Designing an antibody Fv against a Methylosinus plasmid stabilization protein

The target was a plasmid stabilization protein from Methylosinus. The site was a largely helical surface bordered by the N-terminal strand, with hydrophobic side chains lying among charged ones. All structures and outcomes described here came from computational prediction, and none was measured.

Target sequence: MARLVVTKLAEADLAGILAGVASEAGVGTAEKYCARFESFFDRLSVYPESYPTRPSLGSHIRVGVVFPYLVIYRHDAAEDMIGVLRILHGRRDITRDLLRA

Starting Fv, numbered sequentially along each chain: VH: EVQLQESGPSLVKPSQTLSLTCSVTGDPLRPFSWSWIRKFPGNKLEYMGYIDFMGFAKYHPSLKSRISITRDTSKNQYYLQLNSVTTEDTATYYCARMSSDYWGQGTSVTVSS VL: DIVLTQSPATLSVTPGDSVSLSCRASQSVDDNLHWYQQKSHESPRLLIKYAKPRLSGIPSRFSGSGSGTDFTLSINSVETEDFGMYFCQQAEPTPFTFGGGTKLEIK

A model of the two together, with the target as the first chain:
């Protein structure tokens, strides 16, 4: 099971998403999305390469989905680690600059 | 290394409140969810509940009227409070990360007069 | 609530034997089924997540199979350190529940 690390940028992304969902659709809906992200991370730690690579974004970068959001992550197979880099709405234009800390 | 350690009383009288603390080192609480699980005499396990990334708690329905799980992210601790205990609450109590990859060593709690 | 029924309750074997432990769910849990080992005076140890994948450091003699309602933990050539309790747990939906356990003991 890979060690999953959430970057400060990704943590802020998630907090903003959940706060926005709570404001627009209520706390109960935000709780459901929180559970979906938790399930996604838990499965990702067991199956770190379940999503295809996206070389245009960088070496070993992969993009997972918790609809309508994209989870941008890196899997370091040698260290058995997952770095969650960003969590962004799927309509957003995703570039390498958005992945910089 | 992520480490969890339970602390609290080993003996509680019936009708009182059981309060336990889980101290976590190695990772911050906030990006994860954290559980309380207990093992009764006779090797029966019960998943009592958890507190999620946003601080929302989810509880086993049989406990919902008397259980509270809370956290203090500044102390990197989370807590179990179980009200109105009876001898049937005698168990070993474990804190664990919800992914189940890290567990505390457990704390034995006896409810007796 | 989803009820998990483990069988047999006790399994007595000699080291070197191969065994299968059963866990049956009252309704489909897809692959949301985990296996734990617990020895006396120890915390539960996660062996297998999502029915089949072994965690790092778990010996290859352990394997998981099944989906839906019927799940099996297999131990190929039991070793002396394998004796203890084995539990299954379903991990979706809430509330999460455990099976009653199977005791693996020396014959």
């Amino acid at each position: 099971m890979a060690r999953l690390v959430v970057t400060k940028l990704a943590e802020a992304d998630l907090a903003g998403i959940l706060a926005g969902v709570a404001s627009e659709a209520g706390v109960g809906t935000a709780e459901k999305y929180c559970a979906r992200f938790e399930s996604f991370f838990d499965r990702l730690s067991v199956y770190p390469e379940s999503y295809p690579t996206r070389p245009s974004l960088g070496s070993h970068i992969r993009v997972g989905v918790v609809f309508p959001y994209l989870v941008i992550y890196r899997h370091d197979a040698a260290e058995d680690m997952i770095g969650v880099l960003r969590i962004l709405h799927g309509r957003r234009d995703i570039t390498r600059d958005l992945l910089r800390a | 290394e992520v480490q969890l350690q339970e602390s609290g009383p080993s003996l509680v009288k019936p009708s009182q409140t059981l309060s336990l603390t889980c101290s976590v080192t190695g990772d911050p609480l906030r990006p994860f969810s954290w559980s309380w699980i207990r093992k009764f005499p006779g090797n029966k396990l019960e998943y009592m509940g958890y507190i999620d990334f946003m601080g929302f708690a989810k509880y086993h329905p049989s406990l919902k009227s008397r259980i509270s799980i809370t956290r203090d992210t500044s102390k990197n601790q989370y807590y179990l409070q179980l009200n109105s205990v009876t001898t049937e609450d005698t168990a070993t109590y474990y804190c664990a990360r919800m992914s189940s990859d890290y567990w505390g060593q457990g704390t034995s709690v006896t409810v007796s007069s | 609530d989803i009820v998990l029924t483990q069988s047999p309750a006790t399994l007595s074997v000699t080291p070197g034997d191969s065994v299968s432990l059963s866990c049956r769910a009252s309704q489909s849990v897809d692959d949301n089924l985990h296996w734990y080992q617990q020895k006396s005076h120890e915390s539960p140890r996660l062996l297998i997540k999502y029915a089949k994948p072994r965690l790092s450091g778990i010996p290859s003699r352990f394997s998981g199979s099944g989906s839906g309602t019927d799940f099996t933990l297999s131990i190929n050539s039991v070793e002396t350190e394998d004796f203890g309790m084995y539990f299954c747990q379903q991990a979706e939906p809430t509330p999460f529940t455990f099976g009653g356990g199977t005791k693996l003991e020396i014959k």

In the starting model, the heavy chain covered the target's N-terminal strand and the helical surface around L14, L18, C34 and E38, while the light chain lay over target D42, R43, V46 and Y47. Each mutant was compared with its parent, the best design up to that point.

The first mutant was light-chain D31Y in CDR-L1, where the aspartate had formed a salt bridge with target R43. Against the parent, it likely lost on binding. The tyrosine found no steady contact, so the change apparently gave up a charge pair for nothing in return.

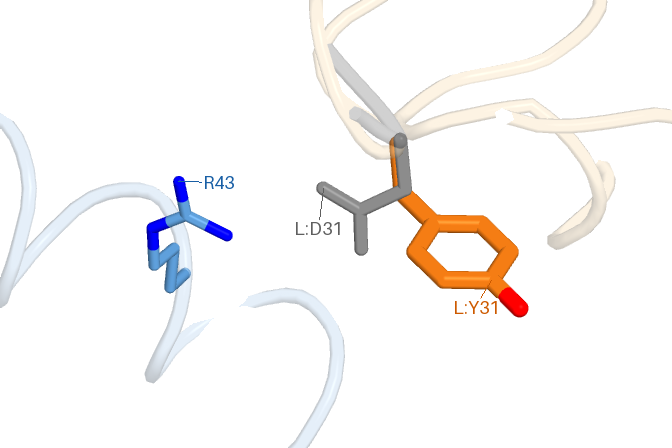
Light-chain D31Y beside target R43, with the old side chain in gray, the new one in orange and the target in blue. Throughout, dashed lines are the polar contacts of just the one model drawn; some don't hold up in repeat predictions, and the text doesn't count them.

Light-chain N32E changed the neighboring asparagine, which had hydrogen-bonded to the same target arginine. The computed outcome was negative for binding, even though the glutamate made a salt bridge with target R43. Perhaps another acid was unwelcome beside light-chain D31, on a target helix that already carried acidic residues.

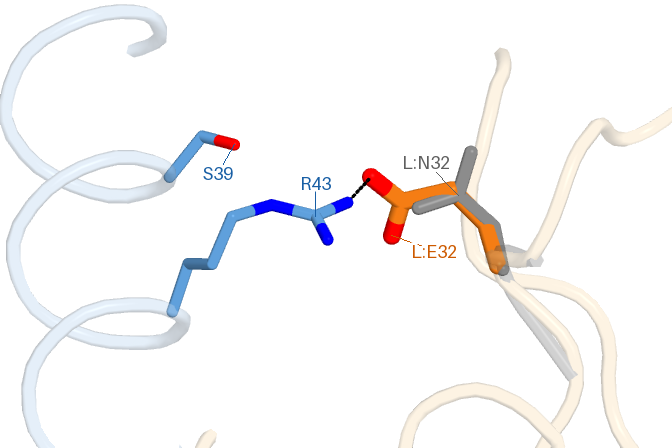
Light-chain N32E with target S39 and R43.

Heavy-chain D27E/F53A lengthened a CDR-H1 aspartate that had paired with target R3 and removed a CDR-H2 ring that had rested against target L14, L18 and C34. This mutant was predicted to fall far short of the parent, and it could not be placed reliably on the target. Lost hydrophobic packing was a plausible cause, but this comparison could not separate the two substitutions.

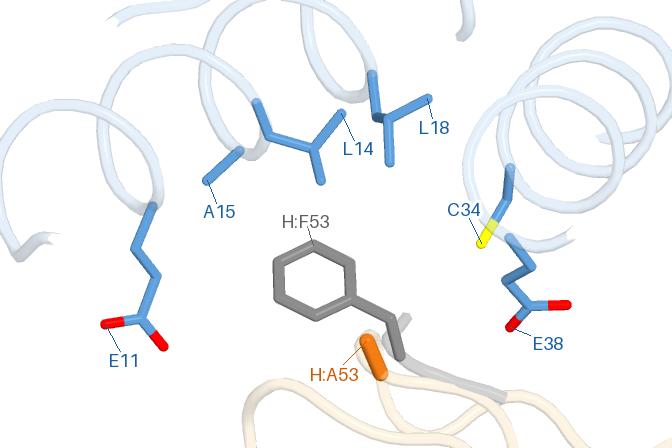
Heavy-chain F53A laid onto the parent's pose, near target L14, L18 and C34.

Heavy-chain F32D replaced a CDR-H1 phenylalanine that had only grazed target L4. Predicted binding was severely impaired, and no dependable binding mode emerged. So light a contact hardly explained the loss; the ring may have supported the loop, or a carboxylate may have been costly in nonpolar surroundings.

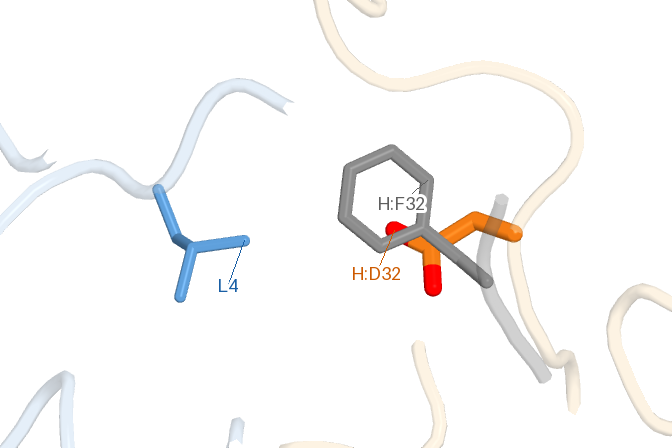
Heavy-chain F32D superposed on the parent's pose, beside target L4.

The next mutant combined heavy-chain S99D/light-chain E92Q. The CDR-H3 serine had brushed target M1 and D42, while the CDR-L3 glutamate had no lasting target contact. The pair likely lost heavily to the parent, and its position on the target was uncertain. Repulsion between the new aspartate and target D42 would make sense, although neither substitution was tried alone.

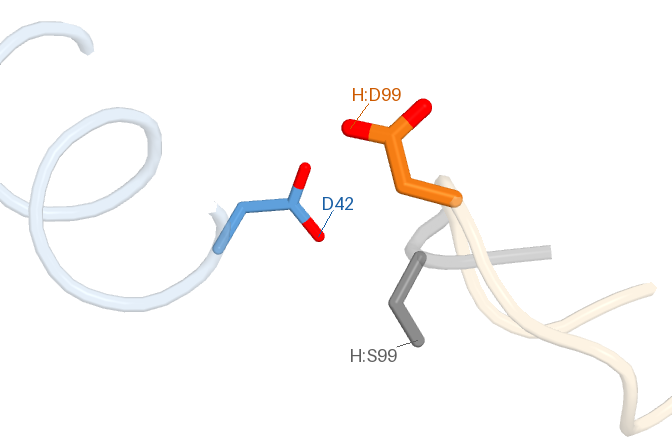
Heavy-chain S99D laid onto the parent's pose, beside target D42.

Heavy-chain S99Y put a large ring in place of that same lightly engaged serine. The computed effect on binding was strongly negative. The tyrosine lay against target E38 and D42, but heavy-chain P31 lost its packing with target V6, heavy-chain M98 with target E38, and light-chain K49 with target V46. The extra bulk probably kept the surrounding loops from seating.

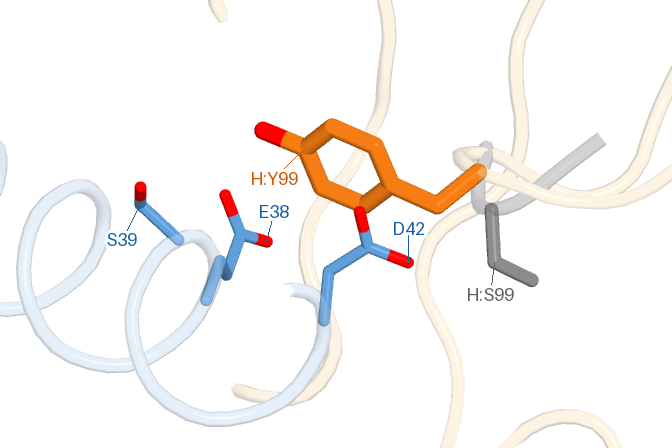
Heavy-chain S99Y with target E38, S39 and D42.

Light-chain D31E kept the charge that had paired with target R43 and added a methylene. With it in place, the Fv was expected to underperform the parent. The glutamate made only glancing contact with the arginine, and the hydrogen bond from light-chain N32 disappeared too. Together with D31Y, this suggested that the position needed both the charge and the short reach of aspartate.

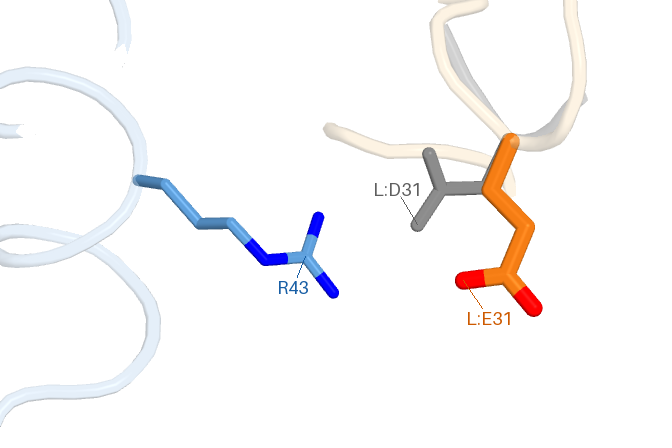
Light-chain D31E beside target R43.

Light-chain Y50G removed a CDR-L2 side chain that had hydrogen-bonded to target D42 and lain across D42, R43 and V46. Modelled binding was greatly weakened, with no well-defined complex. Glycine could supply neither the packing nor the hydroxyl, and it may also have loosened the loop.

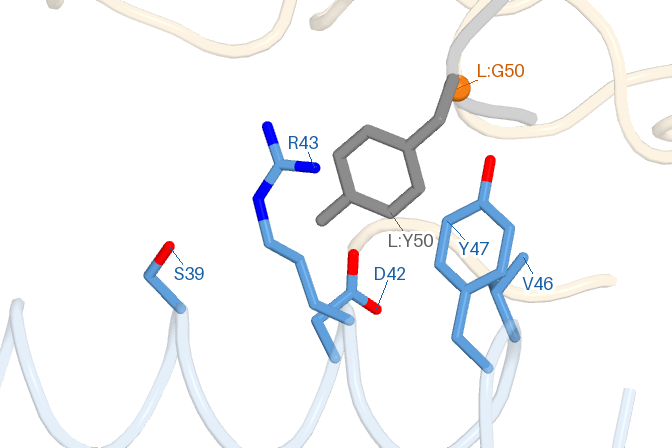
Light-chain Y50G overlaid on the parent's pose, near target D42, R43 and V46.

Light-chain Y50D exchanged the same tyrosine for a short acid. It likely lost to the parent by a wide margin, again without a trustworthy placement. Any attraction to target R43 seemed insufficient, and target D42 may have repelled the new charge. The simplest reading of both mutants was that the tyrosine's ring and hydrogen bond were hard to replace.

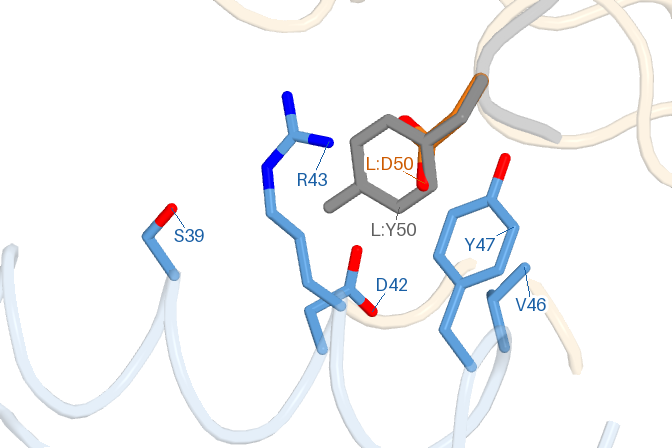
Light-chain Y50D overlaid on the parent's pose, near target D42, R43 and V46.

Light-chain P53L altered a CDR-L2 proline that had nestled against target V46 and Y47. The calculation came out negative for binding. Leucine retained the contact with target V46 but not Y47, suggesting that the compact, rigid proline fitted this patch better than a longer hydrophobe.

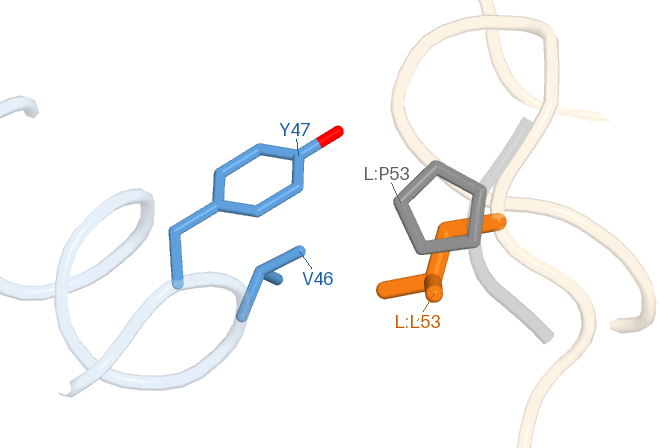
Light-chain P53L with target V46 and Y47.

Light-chain N32D turned the amide that had hydrogen-bonded to target R43 into an acid of nearly the same shape. The mutant was predicted to perform far below the parent. A salt bridge to the arginine formed, but the Fv shifted, separating heavy-chain M54 from target C34 and light-chain K49 from target M1. Both acids had now made that bridge and fared worse, which pointed to a preference for a neutral side chain here.

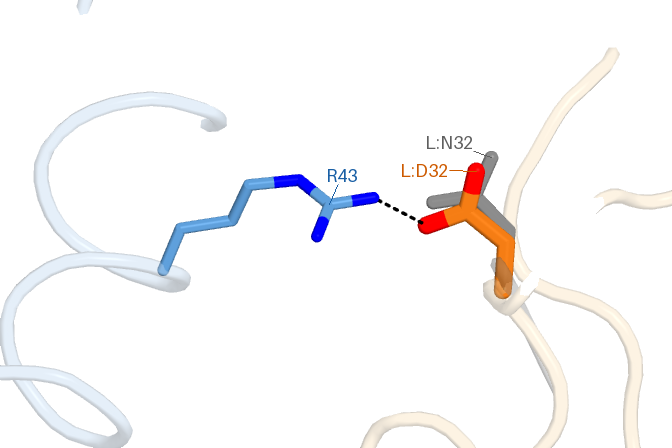
Light-chain N32D beside target R43.

Heavy-chain F53A was then made alone, taking the ring away from target L14, L18 and C34. Predicted binding was badly impaired, and the Fv had no reliable orientation. This substitution was thus enough for a large loss, probably because alanine could not cover the hydrophobic patch. The separate effect of heavy-chain D27E remained unknown.

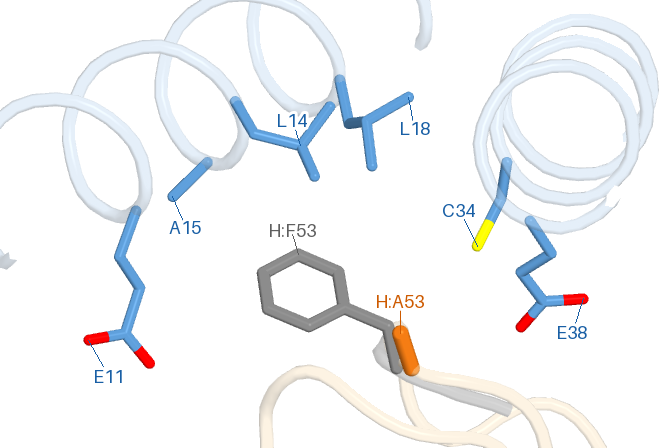
Heavy-chain F53A alone, laid onto the parent's pose near target L14, L18 and C34.

Heavy-chain R30K swapped one basic residue for another in CDR-H1, where the arginine had just reached target E11. It likely tied on binding, and the parent was kept. Lysine made the same marginal contact, consistent with little dependence on the guanidinium group.

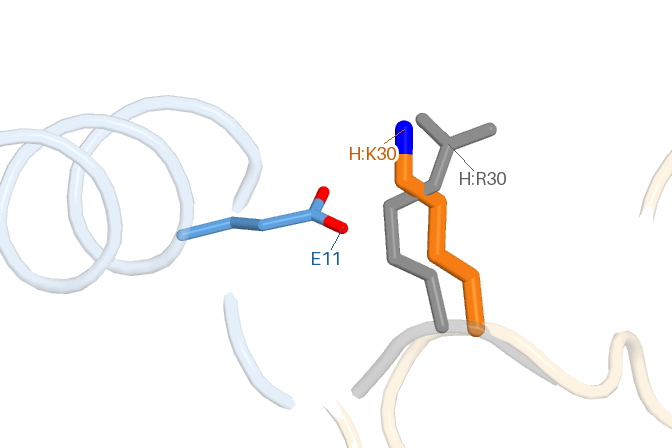
Heavy-chain R30K beside target E11.

Heavy-chain L29N replaced a CDR-H1 leucine that had made no consistent contact with the target. The computed outcome was positive for binding, and this mutant became the parent. The asparagine hydrogen-bonded to the backbone of target L4, and heavy-chain S33 gained a backbone hydrogen bond to target E38, although light-chain K49 came away from target M1. An amide can satisfy exposed backbone groups along a strand, which probably accounted for the gain.

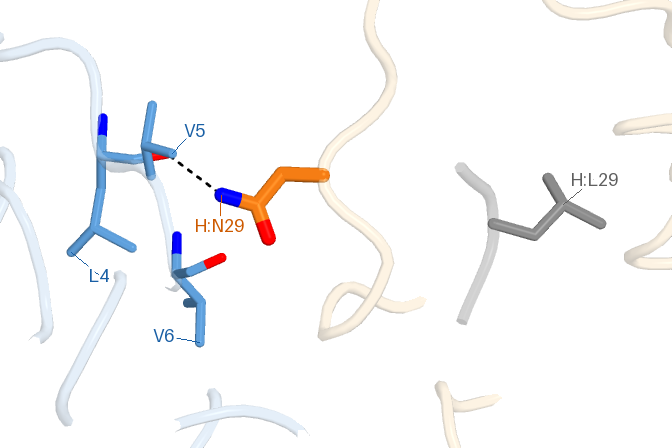
Heavy-chain L29N with target L4, V5 and V6, the old binder laid onto the new pose.

On that background, heavy-chain P31V changed a CDR-H1 proline that had touched target V6. The mutant was predicted to outperform its parent and was carried forward. Valine reached target L14 and F41 as well as V6. Heavy-chain N29 gained a hydrogen bond to the target V6 backbone, heavy-chain F32 met target F41, and heavy-chain F53 traded target C34 for E11. The branched side chain seemed to fill the hydrophobic surface better, and removing the proline may have let the loop settle.

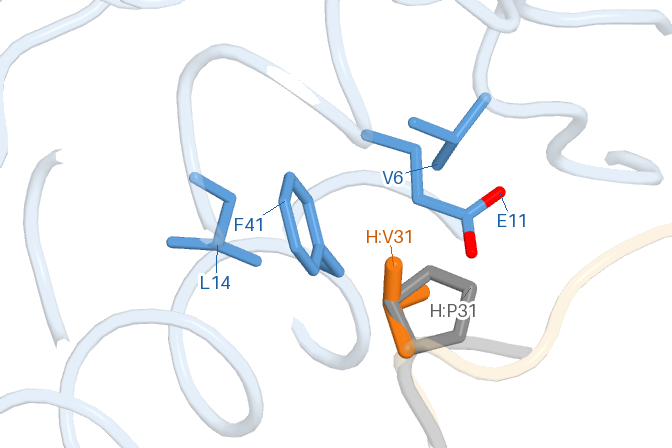
Heavy-chain P31V with target V6, E11, L14 and F41.

Heavy-chain D52N/F56I altered CDR-H2, where the aspartate had lain against target C34 and the phenylalanine against target V27 and E31. Modelled binding improved, and both substitutions were kept. The asparagine stayed on target C34, the isoleucine kept only target E31, and heavy-chain M54 gained contact with that glutamate. Removing a negative charge near an acidic helix may have helped, as may the smaller hydrophobe, but their contributions could not be separated.

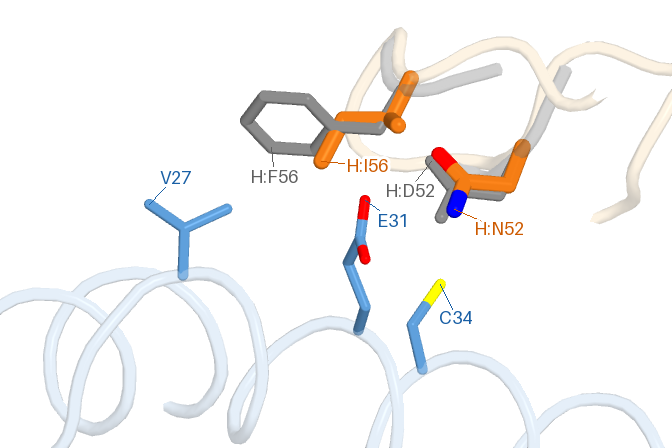
Heavy-chain D52N/F56I with target V27, E31 and C34.

Heavy-chain M98Q replaced a CDR-H3 methionine that by now only skimmed target E38. It likely tied with the parent and was not retained. Glutamine touched the glutamate just as lightly, while heavy-chain N29 lost its packing against target V5. The position seemed to tolerate either of these similarly sized side chains.

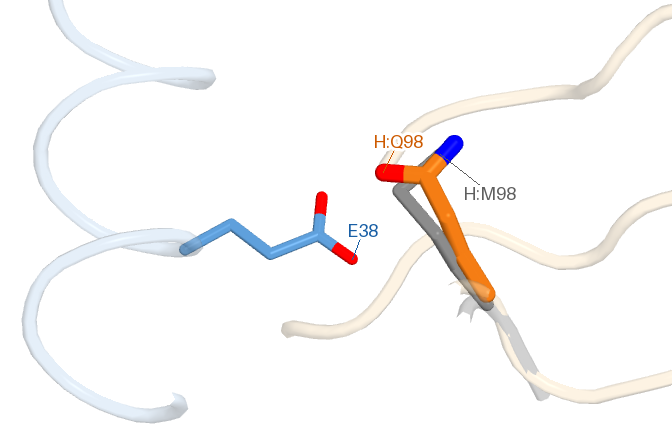
Heavy-chain M98Q beside target E38.

The best design overall carried heavy-chain L29N/P31V/D52N/F56I and an unchanged light chain. It was predicted to bind far better than the starting Fv, with a confidently modelled interface.

Final sequence: VH: EVQLQESGPSLVKPSQTLSLTCSVTGDPNRVFSWSWIRKFPGNKLEYMGYINFMGIAKYHPSLKSRISITRDTSKNQYYLQLNSVTTEDTATYYCARMSSDYWGQGTSVTVSS VL: DIVLTQSPATLSVTPGDSVSLSCRASQSVDDNLHWYQQKSHESPRLLIKYAKPRLSGIPSRFSGSGSGTDFTLSINSVETEDFGMYFCQQAEPTPFTFGGGTKLEIK

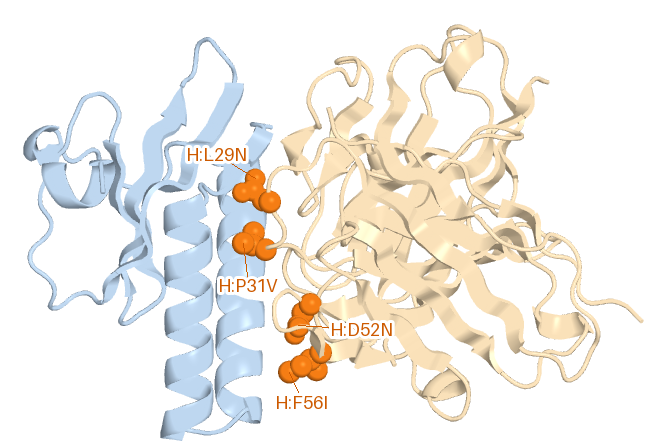
The final complex, with the target in pale blue, the binder in pale orange and the side chains that differ from the start as orange spheres.

On the heavy chain, the predictions favored an amide at position 29 to hydrogen-bond with the target's strand backbone, and a branched hydrophobe at 31 against target V6, L14 and F41. They favored keeping the rings of heavy-chain F32, over target L4 and F41, and heavy-chain F53, over target L14, A15 and L18. Heavy-chain N52 and I56 were preferred as a pair, flanking M54 near target E31 and C34. In the final model heavy-chain S33 also hydrogen-bonded to target E38 and heavy-chain K58 paired with target E31, though neither was varied.

On the light chain, the predictions favored a short acid at 31 and a neutral amide at 32 for target R43, tyrosine at 50 across target D42, R43 and V46, and a compact proline at 53 against target V46 and Y47. They argued against stripping the rings from heavy-chain F32, heavy-chain F53 or light-chain Y50, against a bulky replacement for heavy-chain S99, and against an acid at light-chain position 32, even when it formed a new salt bridge.